The target is a DUF3168 domain-containing protein from Rhodospirillales.

Target sequence: MSPDASLAVQGAVFALLAADSGLGALIGPRLHDRRPEGAGFPHVVIGEASCLPDDSCTRAGQVHVLTLHAWSRYRGRAEAKRILAAMTAALHRQVPVLGGAHACVQARVTYGAVLDDGDGVTTHGVLRLRVVTEAITPHTT

Starting minibinder sequence: RSAFELAEELLDEGGVAEALADVEGDPVQPDVRPTKSGYAIDVTLIDADRKEVRWYLVLYNRKTGRFEAREVADPEEIDEIVAQ

This is the structural model for those sequences.
């Protein structure tokens, strides 16, 4: 049995962001799980994810680190900061239901930054989310 | 060096820590930008219940060595200060 929660975590993060009205007011429907060609601005991409085992309790578990990206062409950093703040409010210390064989134990925003992009017109926001999961063993008699 | 590394160094300065000591909330998303006089360090504060998002600006003046902090209502104001 291979209790990898990575897909469930990504789906839950997408659902939390897509349902958040504060974020929706900023980016509209422009939330993506991979970068589309010709994406309108501003937009958010759920980018890289990694995971490591975390068997520190009575159950098998994982630590997931997701990197989320915001892209803005506003004339300063304010729009990107508003987007990062909305994502943080939607995700920080949320414990989404993952379903099936996995439970989310913890989710925390651990990092955020706003950078000028190399093209001189785009601002890039980066946010990292740490998610701890454990396997649920449905069970026995 | 990256802006994140600079922000960590400036946040570890006693003056920045002192300037934010009375501010409630978890500071996230520090942003450090040069100004004519020194640095603008801004942070987003989210309380444990995540219902309040506030922005604080710490201005470091290189000539005086002083850190001055205040709340700002909108990150647009920070962009305007940095552009001066």

All structures and binding outcomes described here were computed, not measured.

## Mutant 1: D42E

Bearing the D42E mutation, the binder was predicted to bind the target less strongly than the starting design. Asp42, on the binder's second strand, had formed a salt bridge with target Lys81, and the mutant could not be placed reliably on the target. Glutamate keeps the charge but adds a methylene group, which suggests that side-chain length mattered here. The starting design was retained.

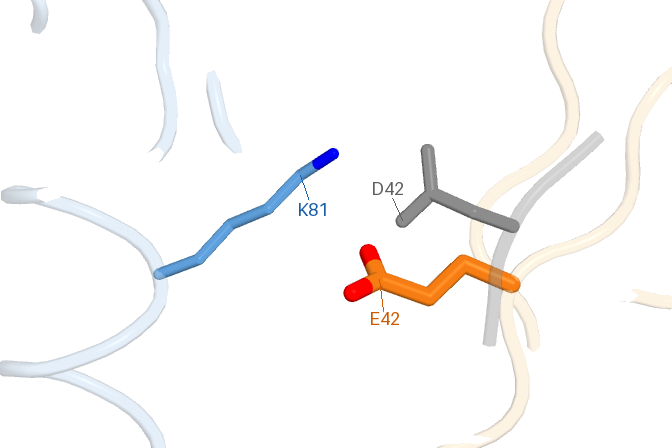
D42E beside target Lys81, with the old side chain in gray, the new one in orange and the target residue in blue. The close-ups each come from a single predicted structure, whose polar contacts are dashed; only those that persist from model to model count as bonds in the text.

## Mutant 2: D31F

The takeaway for D31F was that predicted binding deteriorated sharply. Asp31, on the binder's first strand, had made salt bridges with target Arg77 and Lys81. With phenylalanine there, no dependable binding pose emerged. A bulky, uncharged ring was probably a poor substitute for a small carboxylate between these positive side chains, and the mutation was dropped.

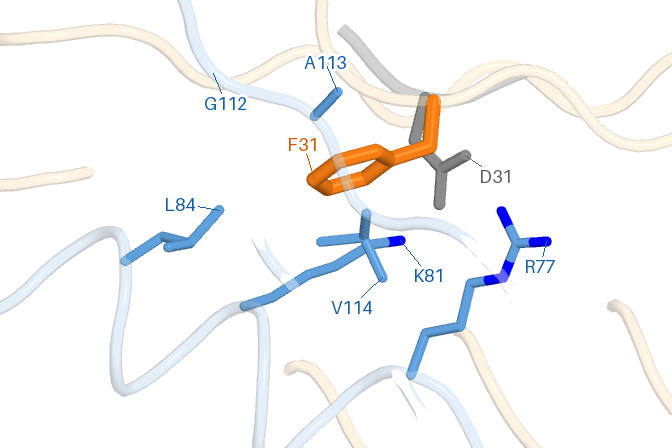
D31F laid onto the earlier design's pose, with target Arg77, Lys81, Leu84 and Gly112 to Val114.

## Mutant 3: T44K and I46S

Relative to the starting design, T44K with I46S greatly weakened the modelled association. On the binder's second strand, Thr44 had only grazed target Ala85, while Ile46 had rested against target Thr88. The mutant's position on the target was uncertain. Serine may have removed useful hydrophobic bulk, or lysine may have fitted poorly against the target helix, but the two effects could not be separated. Neither mutation was kept.

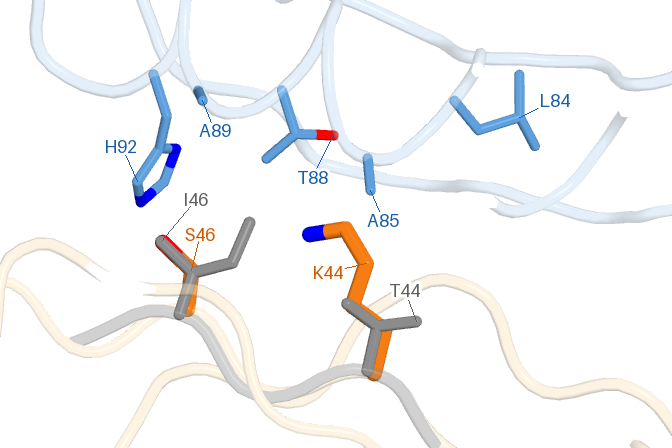
I46S and T44K near target Leu84, Ala85, Thr88, Ala89 and His92.

## Mutant 4: V28I, P30F and R33Q

Binding was computed for V28I, P30F and R33Q together, and the combination helped. All three lay on the binder's first strand. Val28 had lacked a steady contact, whereas Ile28 packed against target Thr88, His92 and Val109 and made a backbone hydrogen bond with target Gly112. Phe30 also bonded backbone to backbone with Gly112, which Pro30 had scarcely reached. Unlike proline, phenylalanine has a backbone NH available for strand pairing.

Gln33 still lay against target Arg77, but without the positive charge that Arg33 had held near Arg77 and target Lys81. Binder Ile46 also gained contact with target His92. Better strand pairing and less repulsion were both plausible causes, though this mutant could not distinguish them. It became the best design so far.

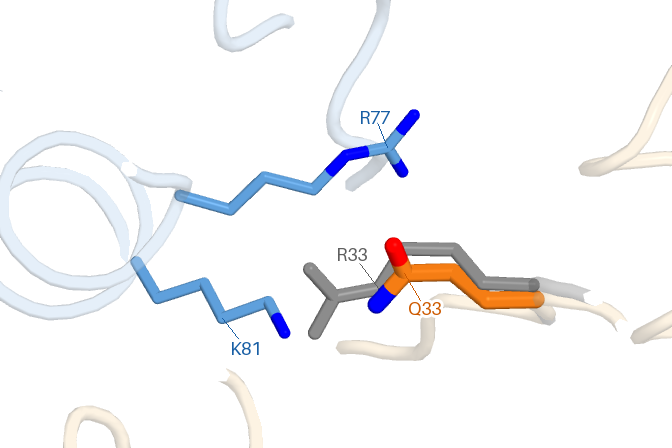
R33Q beside target Arg77 and Lys81.

## Mutant 5: I28L and D31L

One would expect the I28L and D31L mutant to bind much more weakly than the best design so far. The model gave no trustworthy pose in place of Ile28's packing and Asp31's salt bridges to target Arg77 and Lys81. Losing the binder's acid at position 31 could have been enough, as D31F suggested, so this mutant said little about leucine at position 28. Both mutations were discarded.

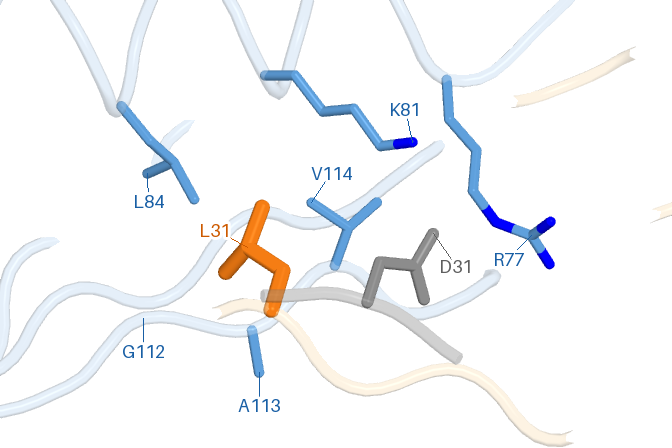
D31L among target Arg77, Lys81, Leu84 and Gly112 to Val114.

## Mutant 6: D26L, A48Q and D79H

According to the prediction, D26L, A48Q and D79H made the binder far worse at holding the target. Binder Asp26 had hydrogen-bonded to target His92 and formed a salt bridge with target Arg93, against which the binder's loop residue Ala48 had packed. Asp79, on the binder's third helix, had hydrogen-bonded to the backbone of target Arg77 and Ala78. The mutant had no well-defined pose. Removing acids at both ends of the interface was a likely cause, although no single mutation could be blamed, and none was kept.

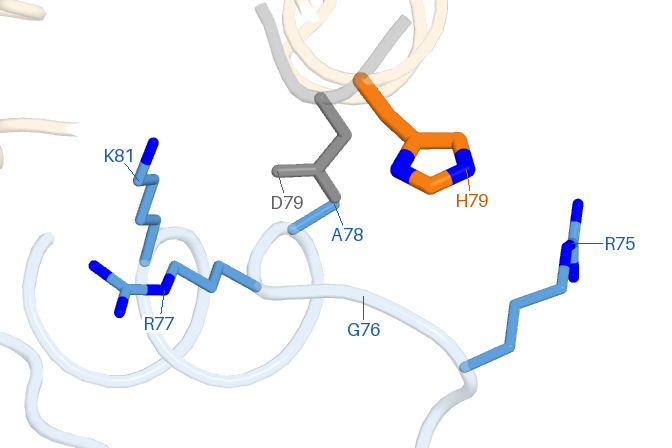
D79H beside target Arg75, Gly76, Arg77, Ala78 and Lys81.

## Mutant 7: P75M, E76Y and D79V

Carrying P75M, E76Y and D79V, the binder was predicted to bind far less strongly. In its third helix, Pro75 had nestled against target Ala78, Lys81 and Arg82. Binder Glu76 had hydrogen-bonded to target Tyr74 and made salt bridges with target Arg75 and Arg82, while binder Asp79 had engaged the target backbone. The new complex could not be modelled with confidence. Largely hydrophobic replacements presumably suited this basic patch poorly, and the set was rejected.

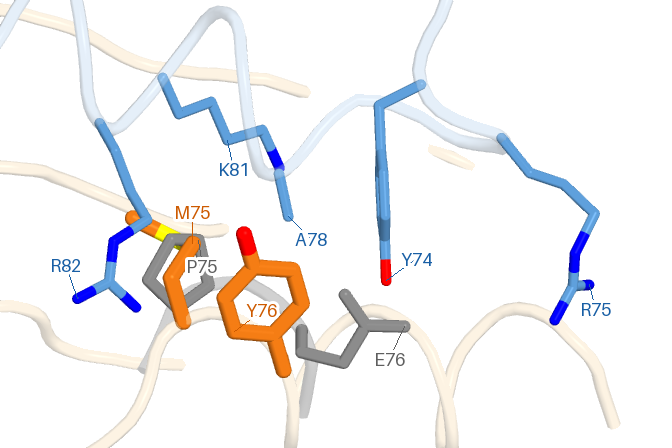
E76Y and P75M near target Tyr74, Arg75, Ala78, Lys81 and Arg82.

## Mutant 8: Q33E and E76Q

For Q33E with E76Q, the upshot was a steep fall in predicted binding. Binder Gln33 had packed against target Arg77, and binder Glu76 had paired with target Arg75 and Arg82. The mutations preserved net charge, yet no reliable pose was found. An acid near Arg77 may have been unable to replace the salt bridges of Glu76, or Glu33 may itself have been unfavorable. The best design so far was unchanged.

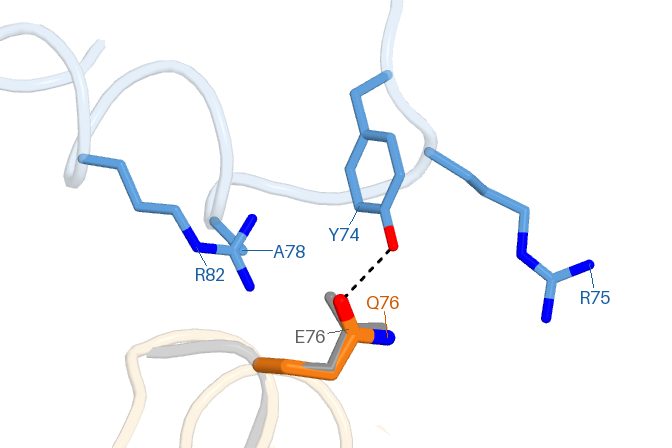
E76Q beside target Tyr74, Arg75, Ala78 and Arg82.

## Mutant 9: D79V

Compared with the best design so far, D79V alone severely weakened the predicted association. Binder Asp79 had packed against target Gly76 and Arg77 and hydrogen-bonded to the backbone of Arg77 and Ala78. The valine mutant did not settle into a clear pose. These target residues lie at the start of a helix, where exposed backbone NH groups favor a carboxylate, and valine's side chain cannot accept their hydrogen bonds. This loss might also have sufficed to explain mutants 6 and 7. Asp79 stayed.

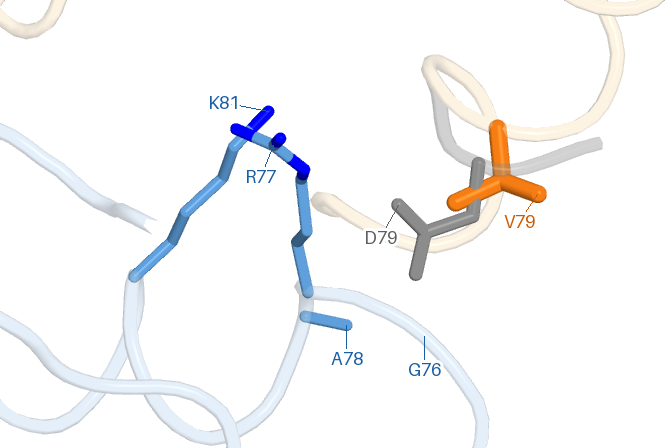
D79V beside target Gly76, Arg77, Ala78 and Lys81.

## Mutant 10: Q33R

Binding was modelled for the reversion Q33R, which hurt it. Like Gln33, binder Arg33 packed against target Arg77, but it brought a positive charge back near Arg77 and target Lys81. Repulsion was the likely cost. Because this mutation stood alone, it supported a role for R33Q in the gain of mutant 4, and glutamine was retained.

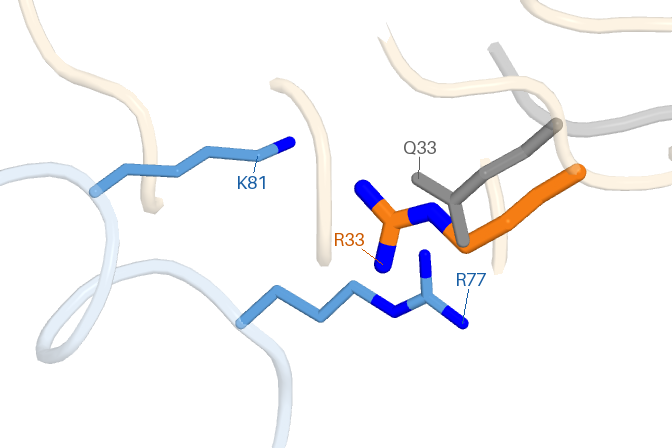
Q33R facing target Arg77 and Lys81.

## Mutant 11: D31Q and A48G

The D31Q and A48G mutant would be expected to bind more weakly than the best design so far. Binder Gln31 packed against target Arg77 and Val114 and hydrogen-bonded to the Val114 backbone, but the salt bridges of Asp31 were gone. Binder Gly48 merely brushed target His92 and Arg93, where alanine had packed against Arg93. The new hydrogen bond apparently did not repay the combined losses, and neither mutation was carried forward.

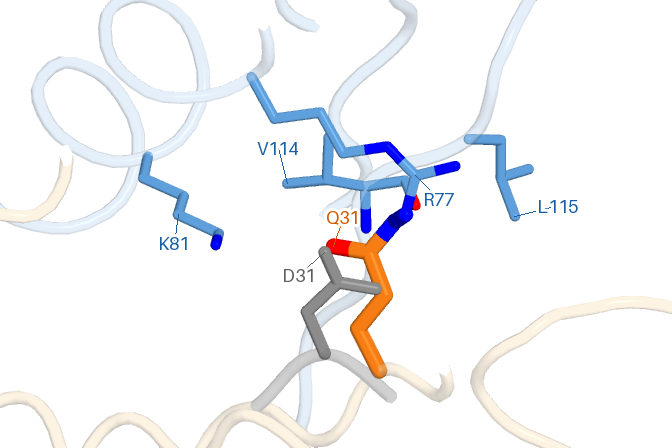
D31Q with target Arg77, Lys81, Val114 and Leu115.

## Mutant 12: Q29I and F30N

By the prediction, Q29I with F30N left the binder much less able to hold the target. Binder Gln29 had hydrogen-bonded to the backbone of target Lys81 and Ala85 and packed against target Leu84 and Gly112. Binder Phe30 had paired with the Gly112 backbone. The mutant's placement was unreliable. Asparagine favors strands less than phenylalanine does, and branched isoleucine may have crowded the target helix, but neither idea was tested separately. Both mutations were dropped.

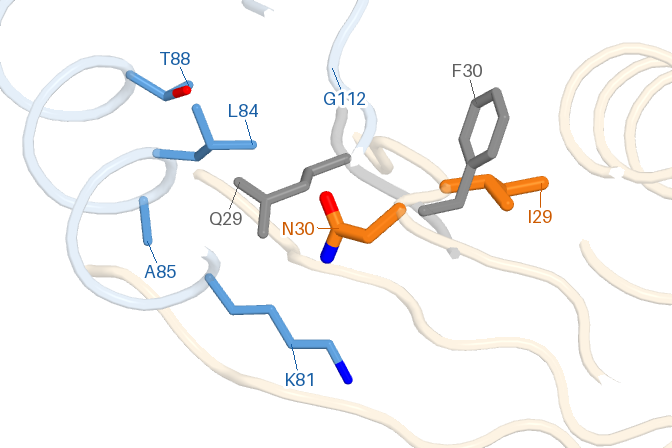
Q29I and F30N near target Lys81, Leu84, Ala85, Thr88 and Gly112.

## Mutant 13: W55P, D74Y and P75S

With W55P, D74Y and P75S, the binder was computed to bind far less strongly. Trp55, on its third strand, had covered target Lys81, Arg82 and Ala85. Its loop residue Asp74 had formed a salt bridge with Arg82, and its Pro75 had packed alongside. No convincing pose remained. Besides removing these side chains, the mutations put a proline within a strand, which could have disturbed the binder's own fold. None was kept.

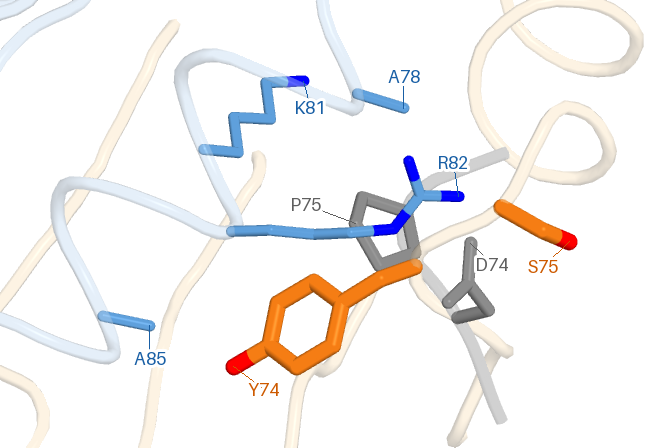
P75S and D74Y laid onto the earlier design's pose, with target Ala78, Lys81, Arg82 and Ala85.

## Mutant 14: D31P

The result for D31P was that predicted binding deteriorated. Binder Pro31 packed against target Ala113 instead of forming salt bridges with target Arg77 and Lys81. Farther away, binder Glu76 gained contact with target Ala78 but lost its salt bridge to target Arg82, and binder Asp79 lost contact with target Gly76. The small ring seemed more tolerable than phenylalanine, but it could not supply the charge. Asp31 was retained.

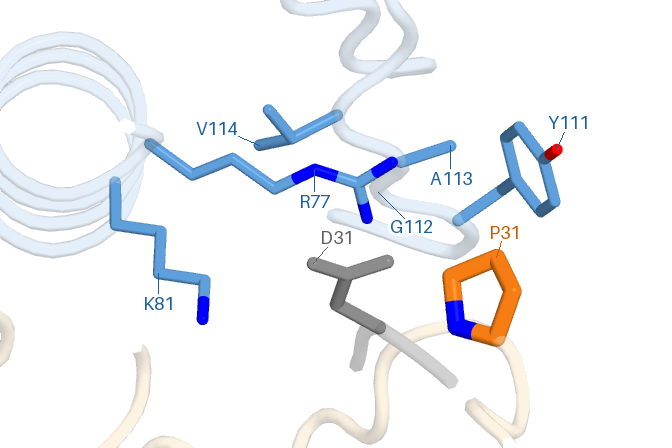
D31P among target Arg77, Lys81 and Tyr111 to Val114.

## Mutant 15: Q29K

Relative to the best design so far, Q29K left the predicted association essentially unaltered. Binder Lys29 lost glutamine's hydrogen bonds and packing, keeping only a faint contact with target Gly112, and binder Ile28 came away from target Thr88. Meanwhile, binder Phe30 gained packing against target Leu84 and Ala85 and a backbone hydrogen bond with target Val114. These gains may have offset the losses. With no clear advantage, the mutation was not adopted.

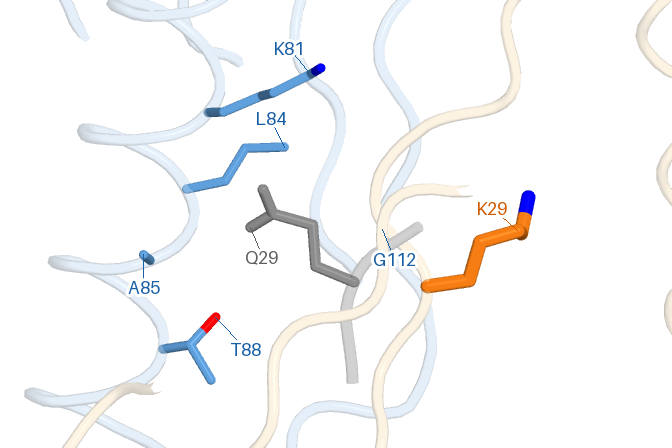
Q29K near target Lys81, Leu84, Ala85, Thr88 and Gly112.

## Mutant 16: F4T and D31Y

Binding was predicted for F4T with D31Y, and the pair hurt it badly. Phe4, on the binder's first helix, had packed against target Tyr111 and Ala113, while binder Asp31 had bridged target Arg77 and Lys81. The mutant could not be docked with any certainty. Tyrosine probably repeated the problem of phenylalanine at position 31, leaving the effect of F4T unresolved. Both were rejected.

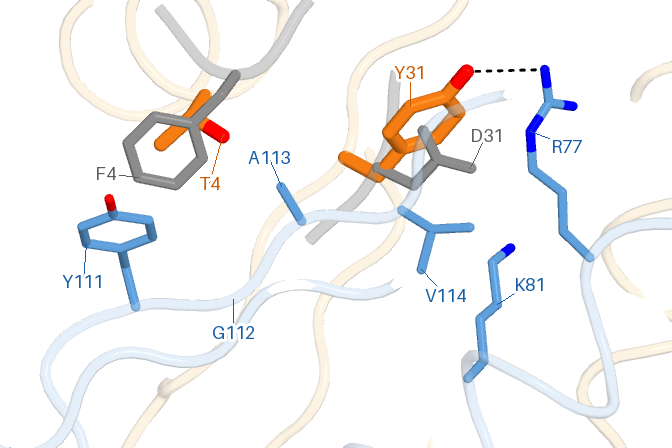
D31Y and F4T with target Arg77, Lys81 and Tyr111 to Val114.

## Mutant 17: I28V and K51R

One would expect the I28V and K51R mutant to bind much more tightly than the best design so far. Binder Val28 lost isoleucine's contact with target His92 but kept the packing against target Thr88 and Val109 and the backbone bond to target Gly112. Those contacts therefore had not required isoleucine.

On the binder's third strand, Lys51 had lightly touched target Ala89 and Gln94, and Arg51 added only a glancing contact with target Ala90. The contacts did not explain so large a gain, and neither mutation could be credited alone. Both were carried forward in the new best design so far.

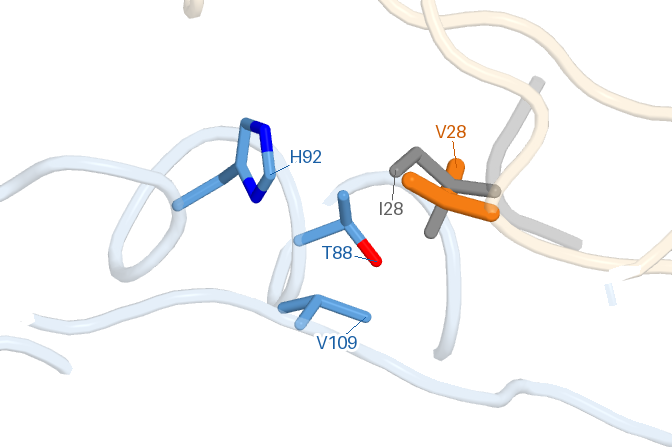
I28V beside target Thr88, His92 and Val109.

## Mutant 18: Q33R, S37D and E71R

According to the model, Q33R, S37D and E71R made the binder far worse at holding the target. Binder Arg33 again placed a positive charge near target Arg77 and Lys81. Binder Phe30 lost its backbone bond with target Gly112, and binder Asp79 lost its packing against target Ala78. Binder positions 37, in a loop, and 71, on the fourth strand, had no steady target contact before or after. Repulsion probably contributed, though the other mutations may have acted indirectly. The set was discarded.

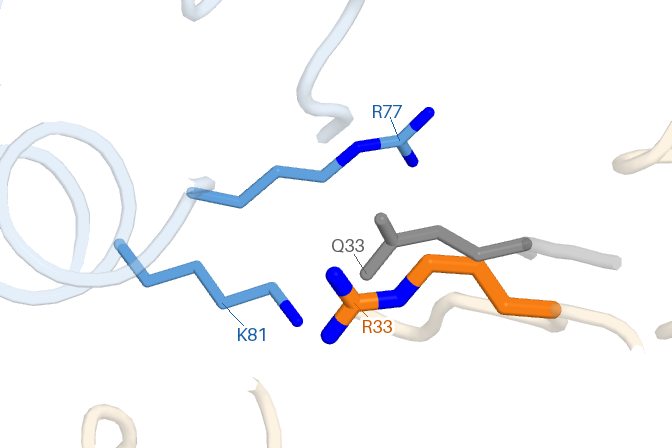
Q33R next to target Arg77 and Lys81.

## Mutant 19: L45Y

Bearing L45Y, the binder was predicted to bind the target more strongly. Neither leucine nor tyrosine at this position on its second strand made a steady target contact. However, binder Gln29 gained a hydrogen bond to the backbone of target Ala85. The effect was presumably indirect, perhaps a small adjustment of the binder's sheet. The mutation was kept.

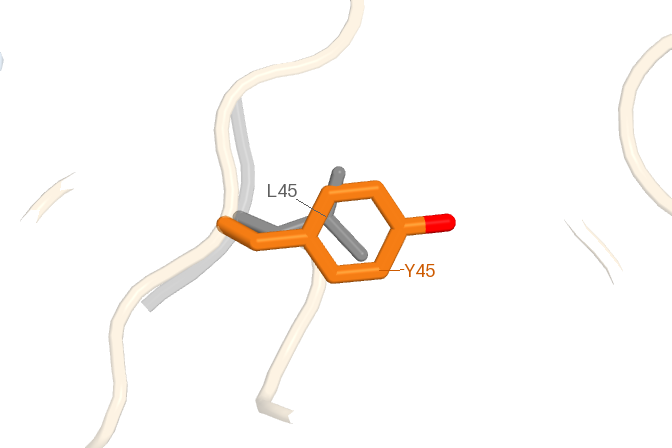
L45Y, with no target residue close enough to be drawn.

## The final design

Mutant 19 was the best design overall, with a confidently modelled interface and far better predicted binding than the start. It carried P30F, R33Q, L45Y and K51R, position 28 having returned to valine. In its model, binder Gln33 hydrogen-bonded to target Arg77, and binder Arg51 to target Gln94.

Final sequence: RSAFELAEELLDEGGVAEALADVEGDPVQFDVQPTKSGYAIDVTYIDADRREVRWYLVLYNRKTGRFEAREVADPEEIDEIVAQ

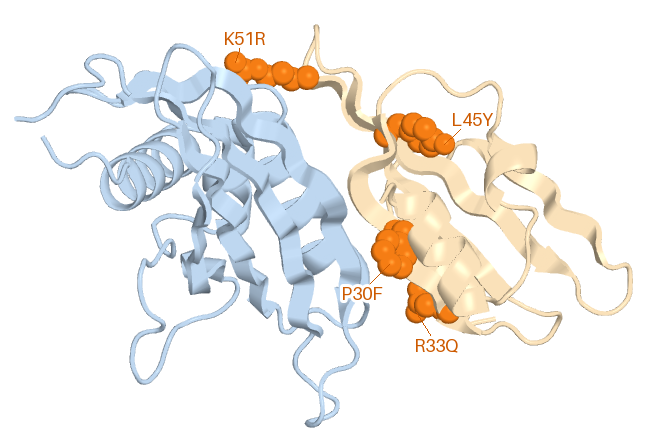
The final complex, with the target in pale blue, the binder in pale orange and side chains that differ from the start as orange spheres.

## What the predictions favored

Above all, the predictions favored precisely placed acids against the target's basic helix. Single mutations supported aspartate at binder position 31 for target Arg77 and Lys81, at 42 for Lys81, and at 79 for the backbone of target Arg77 and Ala78. Binder Asp26, Asp74 and Glu76 also paired with target arginines, but were changed only in combinations. Neutral glutamine was preferred to arginine at binder position 33.

The favored designs also paired the binder's first strand with target Gly112, using valine or isoleucine at 28 and phenylalanine at 30, while position 29 accepted glutamine or lysine. Binder Ile46, Trp55 and Pro75 supplied hydrophobic packing along the target helix. Tyr45 helped without a steady target contact, and Arg51 accompanied a large gain that was not traced to one mutation.

The changes to avoid, by these predictions, were uncharged replacements for binder Asp31 or Asp79, especially an aromatic ring at 31, a longer acid at 42, and a positive charge at 33, beside target Arg77 and Lys81.